A nanobody against a phage protein

The target was a phage protein, or possibly one domain of it, with the sequence: MLDLTAINANLYQIKMADGETLTLKRPTQALFESIIKIGELSKNSTDSKVMEQVMEIFCRILNRNTSNKSFTLGELQDDYDFTVALMVIGDYMKYYADEITAKVNFQVAQ

The starting binder was a 124-residue nanobody, numbered here sequentially along its chain: QVQLQESGGGLVQAGGSLRLSCAASGRTFFIFAMGWFRQAPGKEREFVAAINLLDGSTYDADSVKGRFAISRDNAKNTVYLQMNSLKPEDTAVYYCAAGFLPFFVDRPEYYDYWGQGTQVTVSS

Predicted starting complex, target first:
Amino acid sequence: MLDLTAINANLYQIKMADGETLTLKRPTQALFESIIKIGELSKNSTDSKVMEQVMEIFCRILNRNTSNKSFTLGELQDDYDFTVALMVIGDYMKYYADEITAKVNFQVAQ
Amino acid sequence: QVQLQESGGGLVQAGGSLRLSCAASGRTFFIFAMGWFRQAPGKEREFVAAINLLDGSTYDADSVKGRFAISRDNAKNTVYLQMNSLKPEDTAVYYCAAGFLPFFVDRPEYYDYWGQGTQVTVSS
């Protein structure tokens, strides 16, 4: 029997710079697709657009928290640099890797 | 945008060693993953090893674990593949790859740039 309540088990955790631990839900389909597409953006866009998109995705990831916290892009741009945001994106996606394989294969086939 | 140049391939006897190099040039600011893949005739391209350039974490395929090691030279945009205890089944064209995404480094579909390949031949 498929049990969809399992999507709330074994969630990703991150310790923020202030020492608070956030628990983050799995990426939605839309978020996953946005993350995968950053590589294409980096080929065809200015450096500032690429950095902005990375920070936006970082914001969307942190807003997947289970603590009813709301982060804004401006707040995060003031507190975190681009490379920290990328490290978080990478670690988040690596943690949830087992659920993503099927989507990746459709994009590579193009 | 980004060019990758492999070197260090060649012919070697089983049990021997080779060191492959891959130099990245061009618009390298957005390169956060580099890796090695290989392809033998009639086979699919296979993951060998990769490095996350943001945190230095390395990854290797089970088939080469303990025998191959990826490393980097921070000053030169270069990664290396040290290949030890070579076997005839390691014979393949080895491709360097580089990309923006620092995750799923074992998946060729996430790499944006590829080298031309360098032949490694291991004789029995």

The site was mostly helical and had two kinds of surface. Target residues including I35, I36, I38, V50, V54, F82, L86, M87 and M93 offered a hydrophobic face, which the starting binder covered with phenylalanines and leucines from its three CDR loops. Beside it, target S42, K43, S45 and D47 formed a polar edge. All structures and outcomes below were computed, and none was checked by experiment. Each variant was compared with the parent sequence, meaning the best design up to that point.

1. Following R107->M and Y110->G, both in CDR3, predicted affinity decreased relative to the parent sequence. Binder R107 had made no persistent contact, whereas Y110 had rested against target I36. The variant could not be placed on the target with confidence. Removal of the ring was a plausible cause, but the two mutations were not separated.

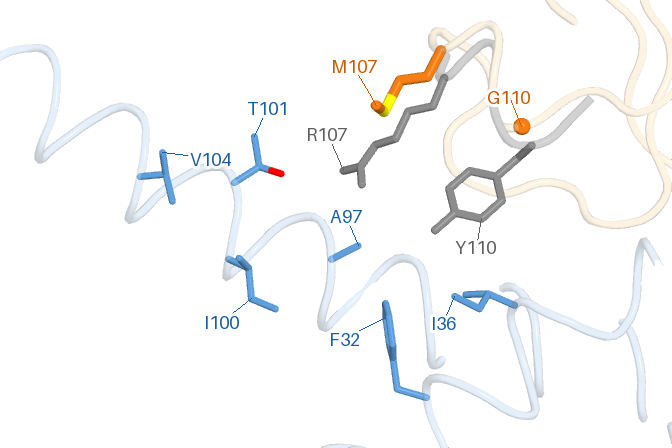
R107->M and Y110->G near target I36, A97, I100, T101 and V104, with old side chains in gray, new ones in orange and target residues in blue. These views use one predicted model apiece and draw its polar contacts as dashes; the text follows the consensus of the predictions, so the two can differ.

2. With R107->F alone, the modelled interaction was essentially unaffected, and the parent sequence was kept. Neither arginine nor phenylalanine held a lasting contact with the target. The positive charge therefore seemed dispensable in this background, and the added ring found no evident use.

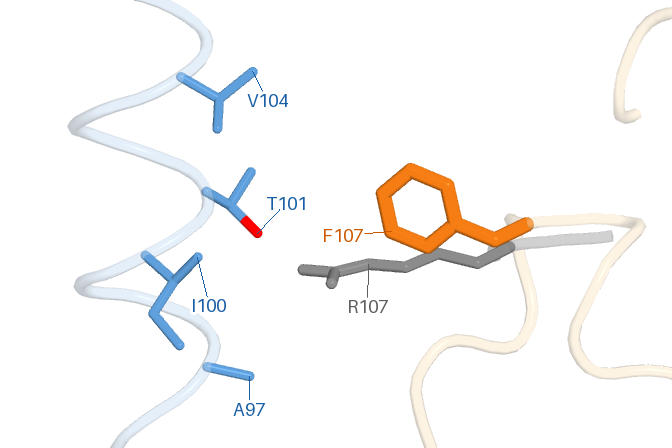
R107->F with target A97, I100, T101 and V104.

3. Between the parent sequence and the CDR3 variant F100->L, neither was clearly the better predicted binder, so the parent stayed. Binder F100 had reached target I38, G39, S42, V50, V54 and L86. Leucine retained only I38 and G39, while the neighboring binder L101 gained I38. That may have compensated in part, but the contacts did not fully explain the tolerance.

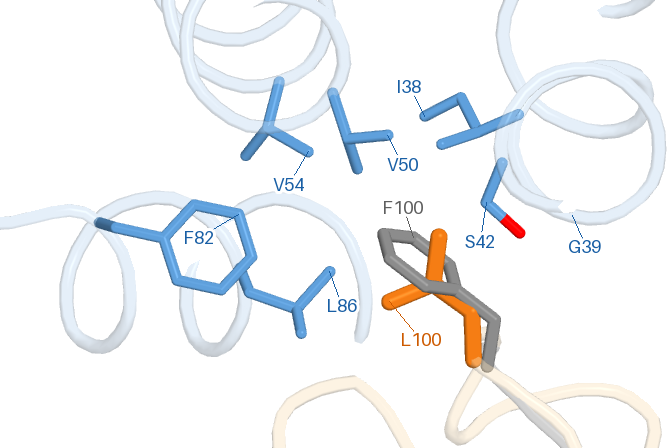
F100->L among target I38, G39, S42, V50, V54, F82 and L86.

4. After F30->M in CDR1, predicted affinity increased, and the variant became the parent sequence. The phenylalanine had lain against target D47, V50 and F82. Methionine kept the first two, and binder P102 came into contact with target L86. A flexible nonpolar chain may have fitted this border of the hydrophobic face more easily than a rigid ring.

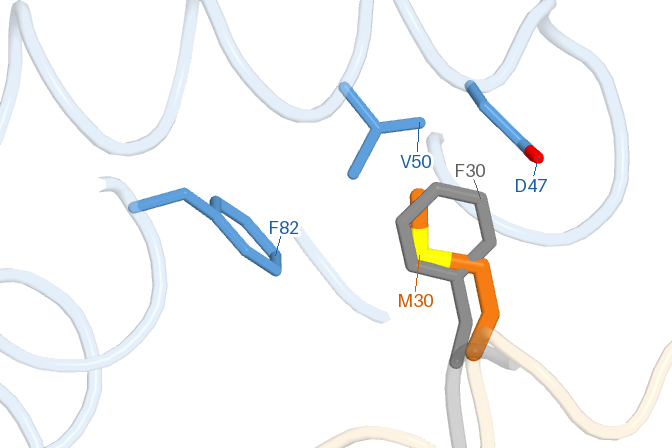
F30->M beside target D47, V50 and F82.

5. With D55->G in CDR2 and Y110->K in CDR3, the computed interaction suffered greatly, and both mutations were discarded. Binder D55 had only grazed target M87, while Y110 had covered target I36. No reliable binding arrangement emerged. A charged lysine would be a poor partner for isoleucine, although the glycine could also have contributed by loosening CDR2.

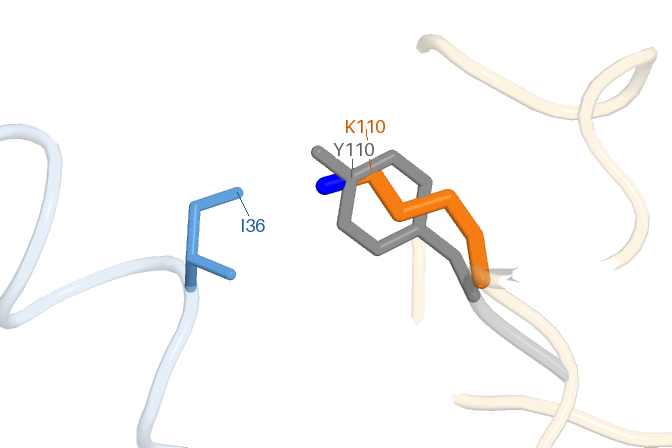
Y110->K beside target I36, with the variant laid onto the earlier design's pose.

6. Of the parent sequence and a variant carrying F29->H, F104->V and E109->I, the better predicted binder was the variant, which became the new parent. In CDR1, F29 had touched target D47 and M51; histidine gave up M51 but added a hydrogen bond to D47. In CDR3, valine lost the contacts of F104 with target F32, M93 and A97, and position 109 made no stable contact before or after. Binder L101 took over target I35 from F103, and binder D112 gained target G39 and a backbone hydrogen bond with target K43. The gain could not be assigned to any one mutation.

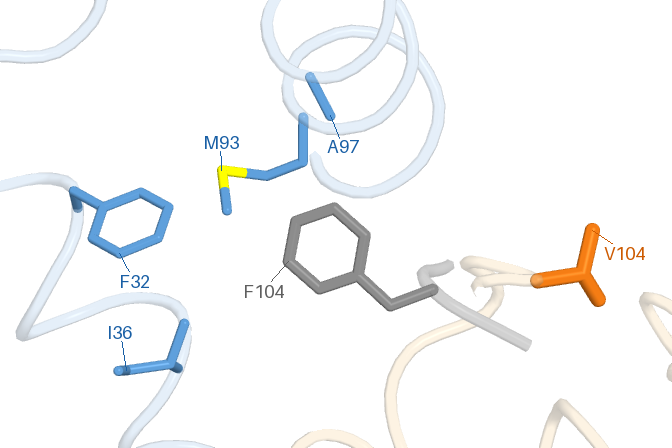
F104->V with target F32, I36, M93 and A97.

7. Following L54->F in CDR2 and F103->L in CDR3, predicted affinity fell, and the parent sequence was retained. Phenylalanine at 54 kept target L86 and M87 and added T83. Leucine at 103 kept target M93 and K94 but exchanged A97 for G90, and binder V104 gained target K94. The added contacts brought no net benefit, perhaps because one side chain was now too bulky or the other too short.

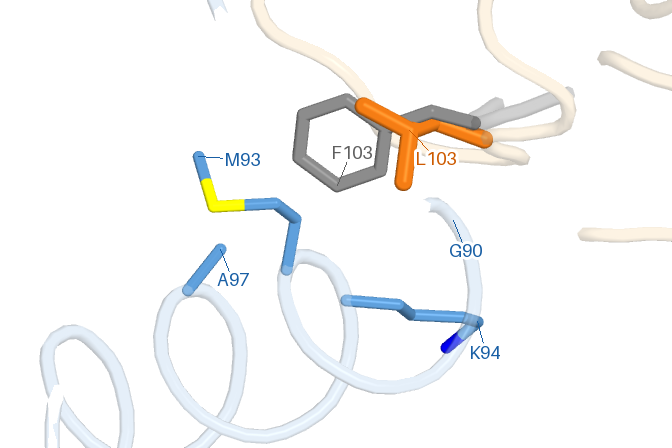
F103->L against target G90, M93, K94 and A97.

8. With Y110->F, the modelled interaction benefited, and the mutation was carried forward. Both rings lay against target I36, so the contacts alone did not account for the difference. The only chemical change was loss of the hydroxyl, which suggested that these surroundings preferred a wholly nonpolar ring to one whose polar tip needed water or a hydrogen-bond partner.

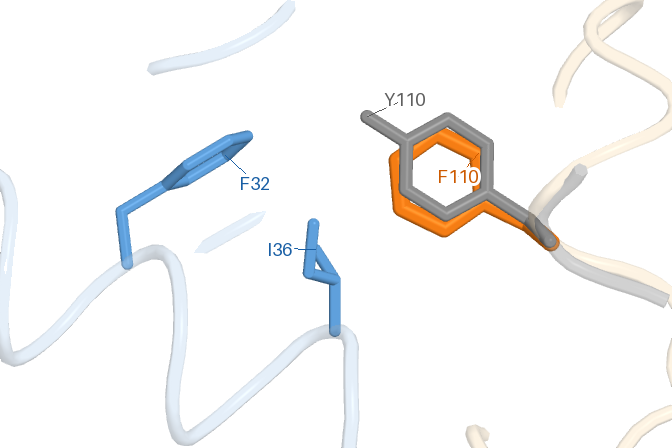
Y110->F beside target F32 and I36.

9. When the Y59->F, D112->N variant was set against the parent sequence, the variant was predicted to bind better and replaced it. In CDR2, position 59 lost its contact with target K94. In CDR3, asparagine kept the contact with target G39 and the backbone hydrogen bond with K43, no longer leaned on K43, and formed a hydrogen bond to target E40. Binder M30 also reached target F82. A neutral amide can donate a hydrogen bond to a glutamate that aspartate would repel, which offered a likely explanation, though neither mutation was tried alone.

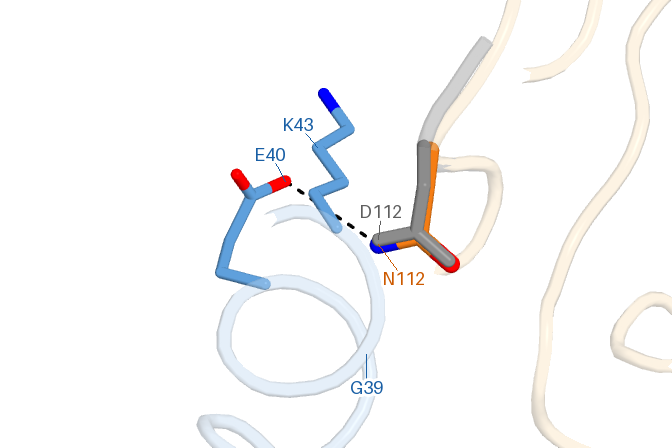
D112->N with target G39, E40 and K43.

10. After I109->S in CDR3, predicted affinity decreased, and isoleucine was kept. In the parent sequence, I109 by now lay against target V104, a contact serine did not hold. Binder M30, L101 and F103 also lost target F82, M93 and I100, respectively. The nonpolar side chain thus appeared to help seat the binder beyond its own contact.

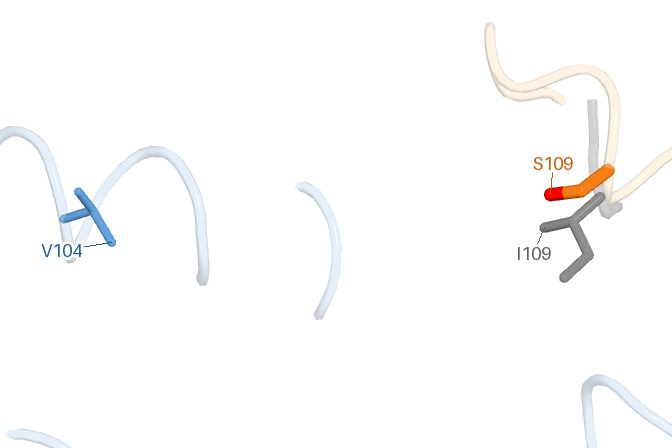
I109->S near target V104.

11. With R27->Y, I109->V and Y113->F, the computed interaction suffered severely, and the parent sequence stood. In CDR1, R27 had formed a salt bridge with target D47 and hydrogen bonds to the backbone of target S42 and S45; tyrosine replaced none of these. In CDR3, V109 still met target V104, and F113, like the tyrosine before it, met target K43. The arginine was thus the likeliest source of the loss, though it was not isolated here.

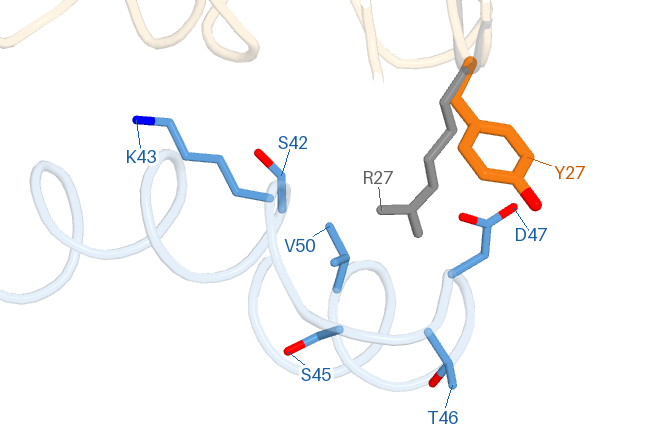
R27->Y with target S42, K43, S45, T46, D47 and V50.

12. Of the parent sequence and the CDR1 variant F32->I, the parent was by far the better predicted binder and was retained. Binder F32 had bridged target F82 and L86, whereas isoleucine reached only L86. Binder L54, F100 and L101 lost target L86, S42 and I38, respectively, and L54, L101 and F103 picked up T83, I89 and G90. Hydrophobicity alone seemed insufficient: the ring probably supplied a shape that kept the surrounding loops in register.

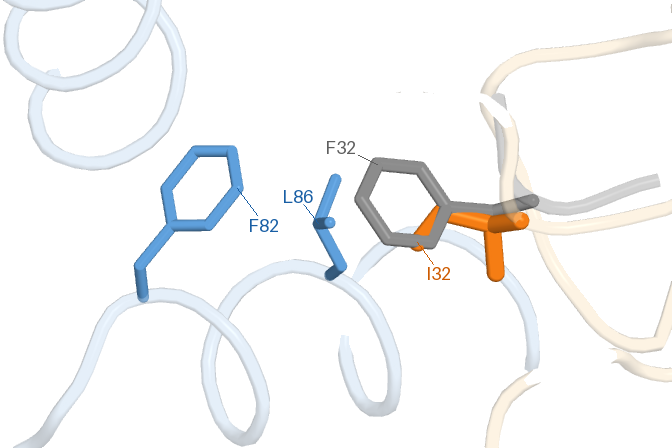
F32->I of the binder against target F82 and L86.

13. Following L54->W, predicted affinity dropped sharply, and leucine was kept. It had rested on target L86 and M87; tryptophan kept M87 and gained T83 but lost L86. In CDR3, L101 lost target I38 and M93, and F103 lost target A97. The large indole may have propped the binder away from the face, in keeping with the milder decline in variant 7, which included phenylalanine here.

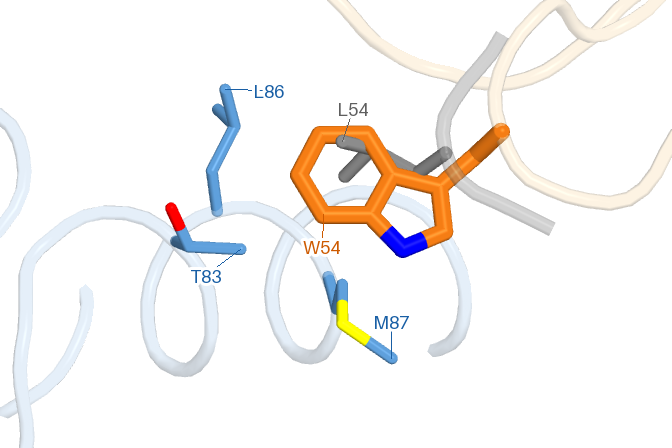
L54->W with target T83, L86 and M87.

14. With F32->N, F103->L and F110->Y, the modelled interaction suffered heavily, and all three were dropped. The binder shifted on the target. N32 left target F82 and L86 and merely brushed I36. Position 103 moved from target M93, K94, A97 and I100 to I38, forming backbone hydrogen bonds with N44 and S45. Position 110, which in this parent touched target I36, M93, I100 and V104, moved to L86 and a hydrogen bond with T83. Binder H29, M30 and L54 lost contacts too. Altering three phenylalanines together had probably removed what defined the original orientation.

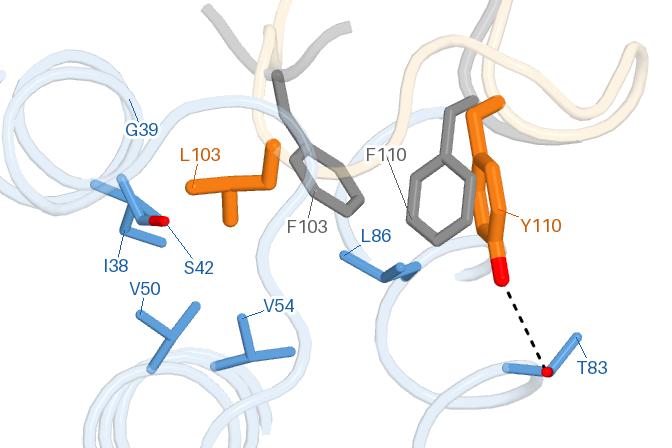
F103->L and F110->Y with target I38, G39, S42, V50, V54, T83 and L86, the old binder being laid onto the new pose.

15. Between the R27->Q variant and the parent sequence, the better predicted binder was the parent, which stayed. Glutamine, although polar, preserved neither the salt bridge to target D47 nor the hydrogen bonds to the backbone of S42 and S45. This single mutation supported the reading of variant 11: the site apparently needed the reach, charge and multiple donors of arginine.

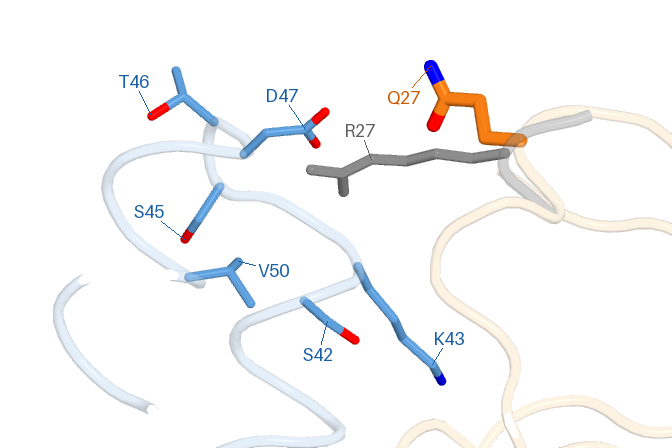
R27->Q with target S42, K43, S45, T46, D47 and V50.

16. After M30->R and F110->S, predicted affinity decreased greatly, and neither mutation was kept. Binder M30 had touched target D47, V50 and F82, and F110 had spanned target I36, M93, I100 and V104. The variant had no dependable placement, so new contacts could not be read. Both mutations put polar groups against largely nonpolar surfaces, and either could have been responsible.

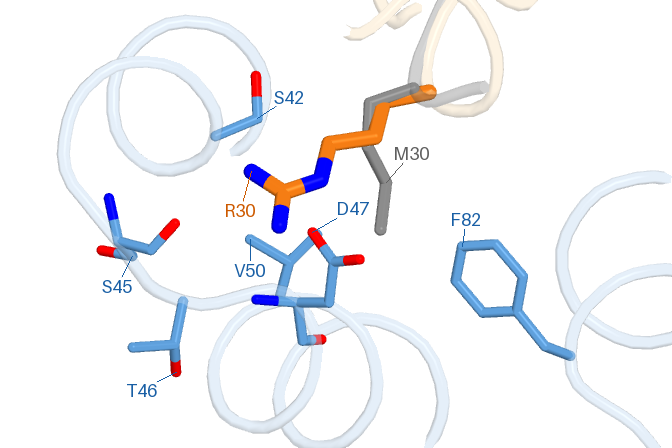
M30->R near target D47, V50 and F82, with the variant laid onto the earlier design's pose.

17. With F110->Q and N112->D, the computed interaction suffered badly, and the parent sequence remained. Glutamine held none of the ring's hydrophobic contacts. Aspartate lay against target K43 but lost G39 and the hydrogen bonds with E40 and K43. Binder L101 lost target I35 and M93, and F103 exchanged target K94 for G90. Since earlier parents had accommodated D112, the missing ring was probably the larger factor.

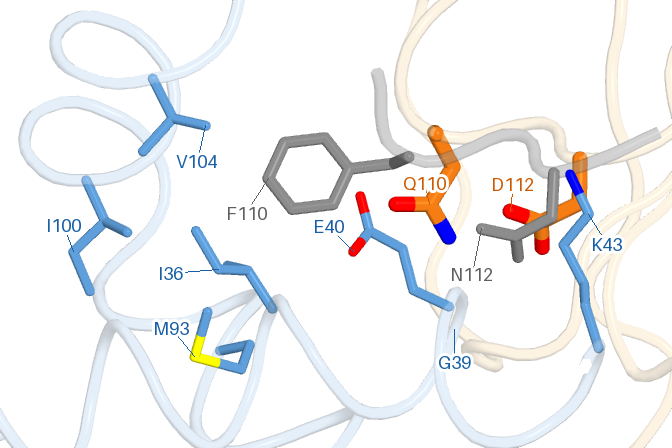
F110->Q and N112->D with target I36, G39, E40, K43, M93, I100 and V104.

18. Of the parent sequence and the CDR3 variant Y113->K, the parent was much the stronger predicted binder and was kept. The tyrosine had lain against target K43. Lysine made no lasting contact, and binder L54 lost target M87. An aromatic ring can shelter the aliphatic stem of a lysine, whereas a second positive charge was probably repelled.

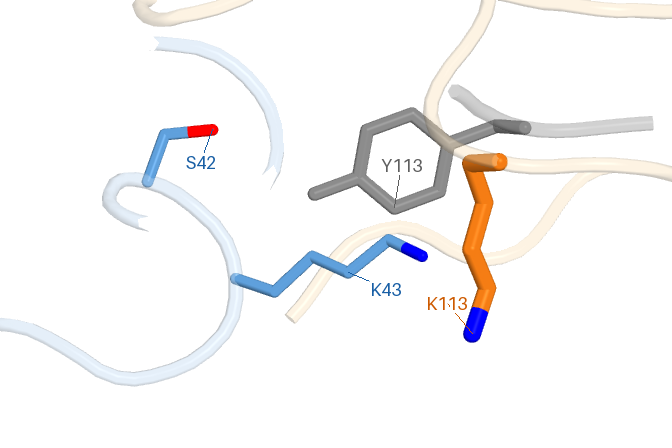
Y113->K beside target S42 and K43.

19. Following H29->Y, predicted affinity was roughly maintained, and the parent sequence was left unchanged. Like histidine, tyrosine touched target D47 and formed a hydrogen bond with it, although binder M30 lost target F82. Either ring bearing a hydrogen-bond donor seemed to serve.

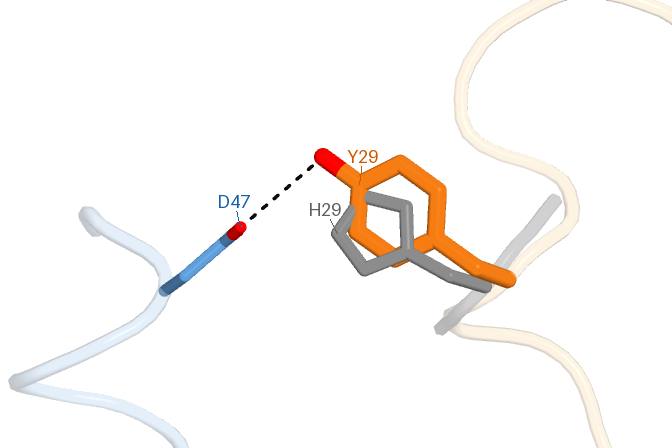
H29->Y beside target D47.

The best design overall was variant 9, which had a confidently modelled interface and was predicted to bind far better than the starting nanobody. It carried F29->H, F30->M, Y59->F, F104->V, E109->I, Y110->F and D112->N, giving the sequence: QVQLQESGGGLVQAGGSLRLSCAASGRTHMIFAMGWFRQAPGKEREFVAAINLLDGSTFDADSVKGRFAISRDNAKNTVYLQMNSLKPEDTAVYYCAAGFLPFVVDRPIFYNYWGQGTQVTVSS

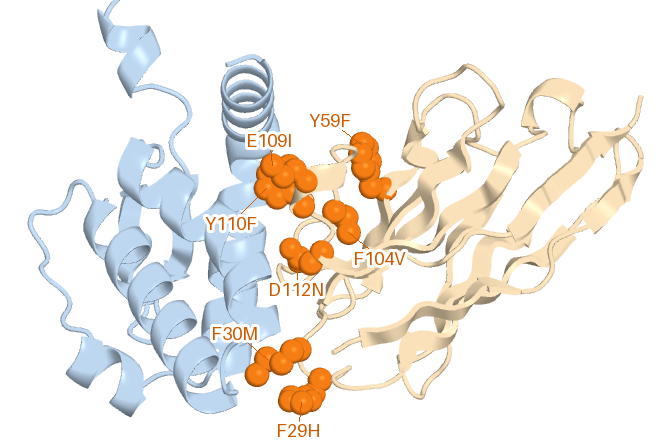
The final complex, with the target in pale blue, the binder in pale orange and side chains that differ from the start as orange spheres.

On the hydrophobic face, the predictions favored nonpolar side chains of particular shapes: binder F32 across target F82 and L86, a compact L54 on L86 and M87, and a flexible M30 beside V50. In CDR3, they favored phenylalanine over tyrosine at 110, against target I36, M93, I100 and V104, with a nonpolar residue at 109 also meeting V104. Binder F100, L101, P102 and F103 covered the surface between, although position 100 tolerated leucine in the starting design. Binder R107 reached target T101 and N105 in the final model but had been replaceable early on.

At the polar edge, the predictions favored specific partners: binder R27 for target D47 and the backbone of S42 and S45, histidine or tyrosine at 29 for D47, an aromatic ring at 113 for K43 and, less certainly, asparagine at 112 for E40. They argued against replacing R27, giving up the ring at 32, enlarging L54, putting serine at 109 or placing lysine opposite target K43. Every variant with glycine, a charged residue or a small polar residue at 110 was also predicted to bind worse, though each carried a second mutation.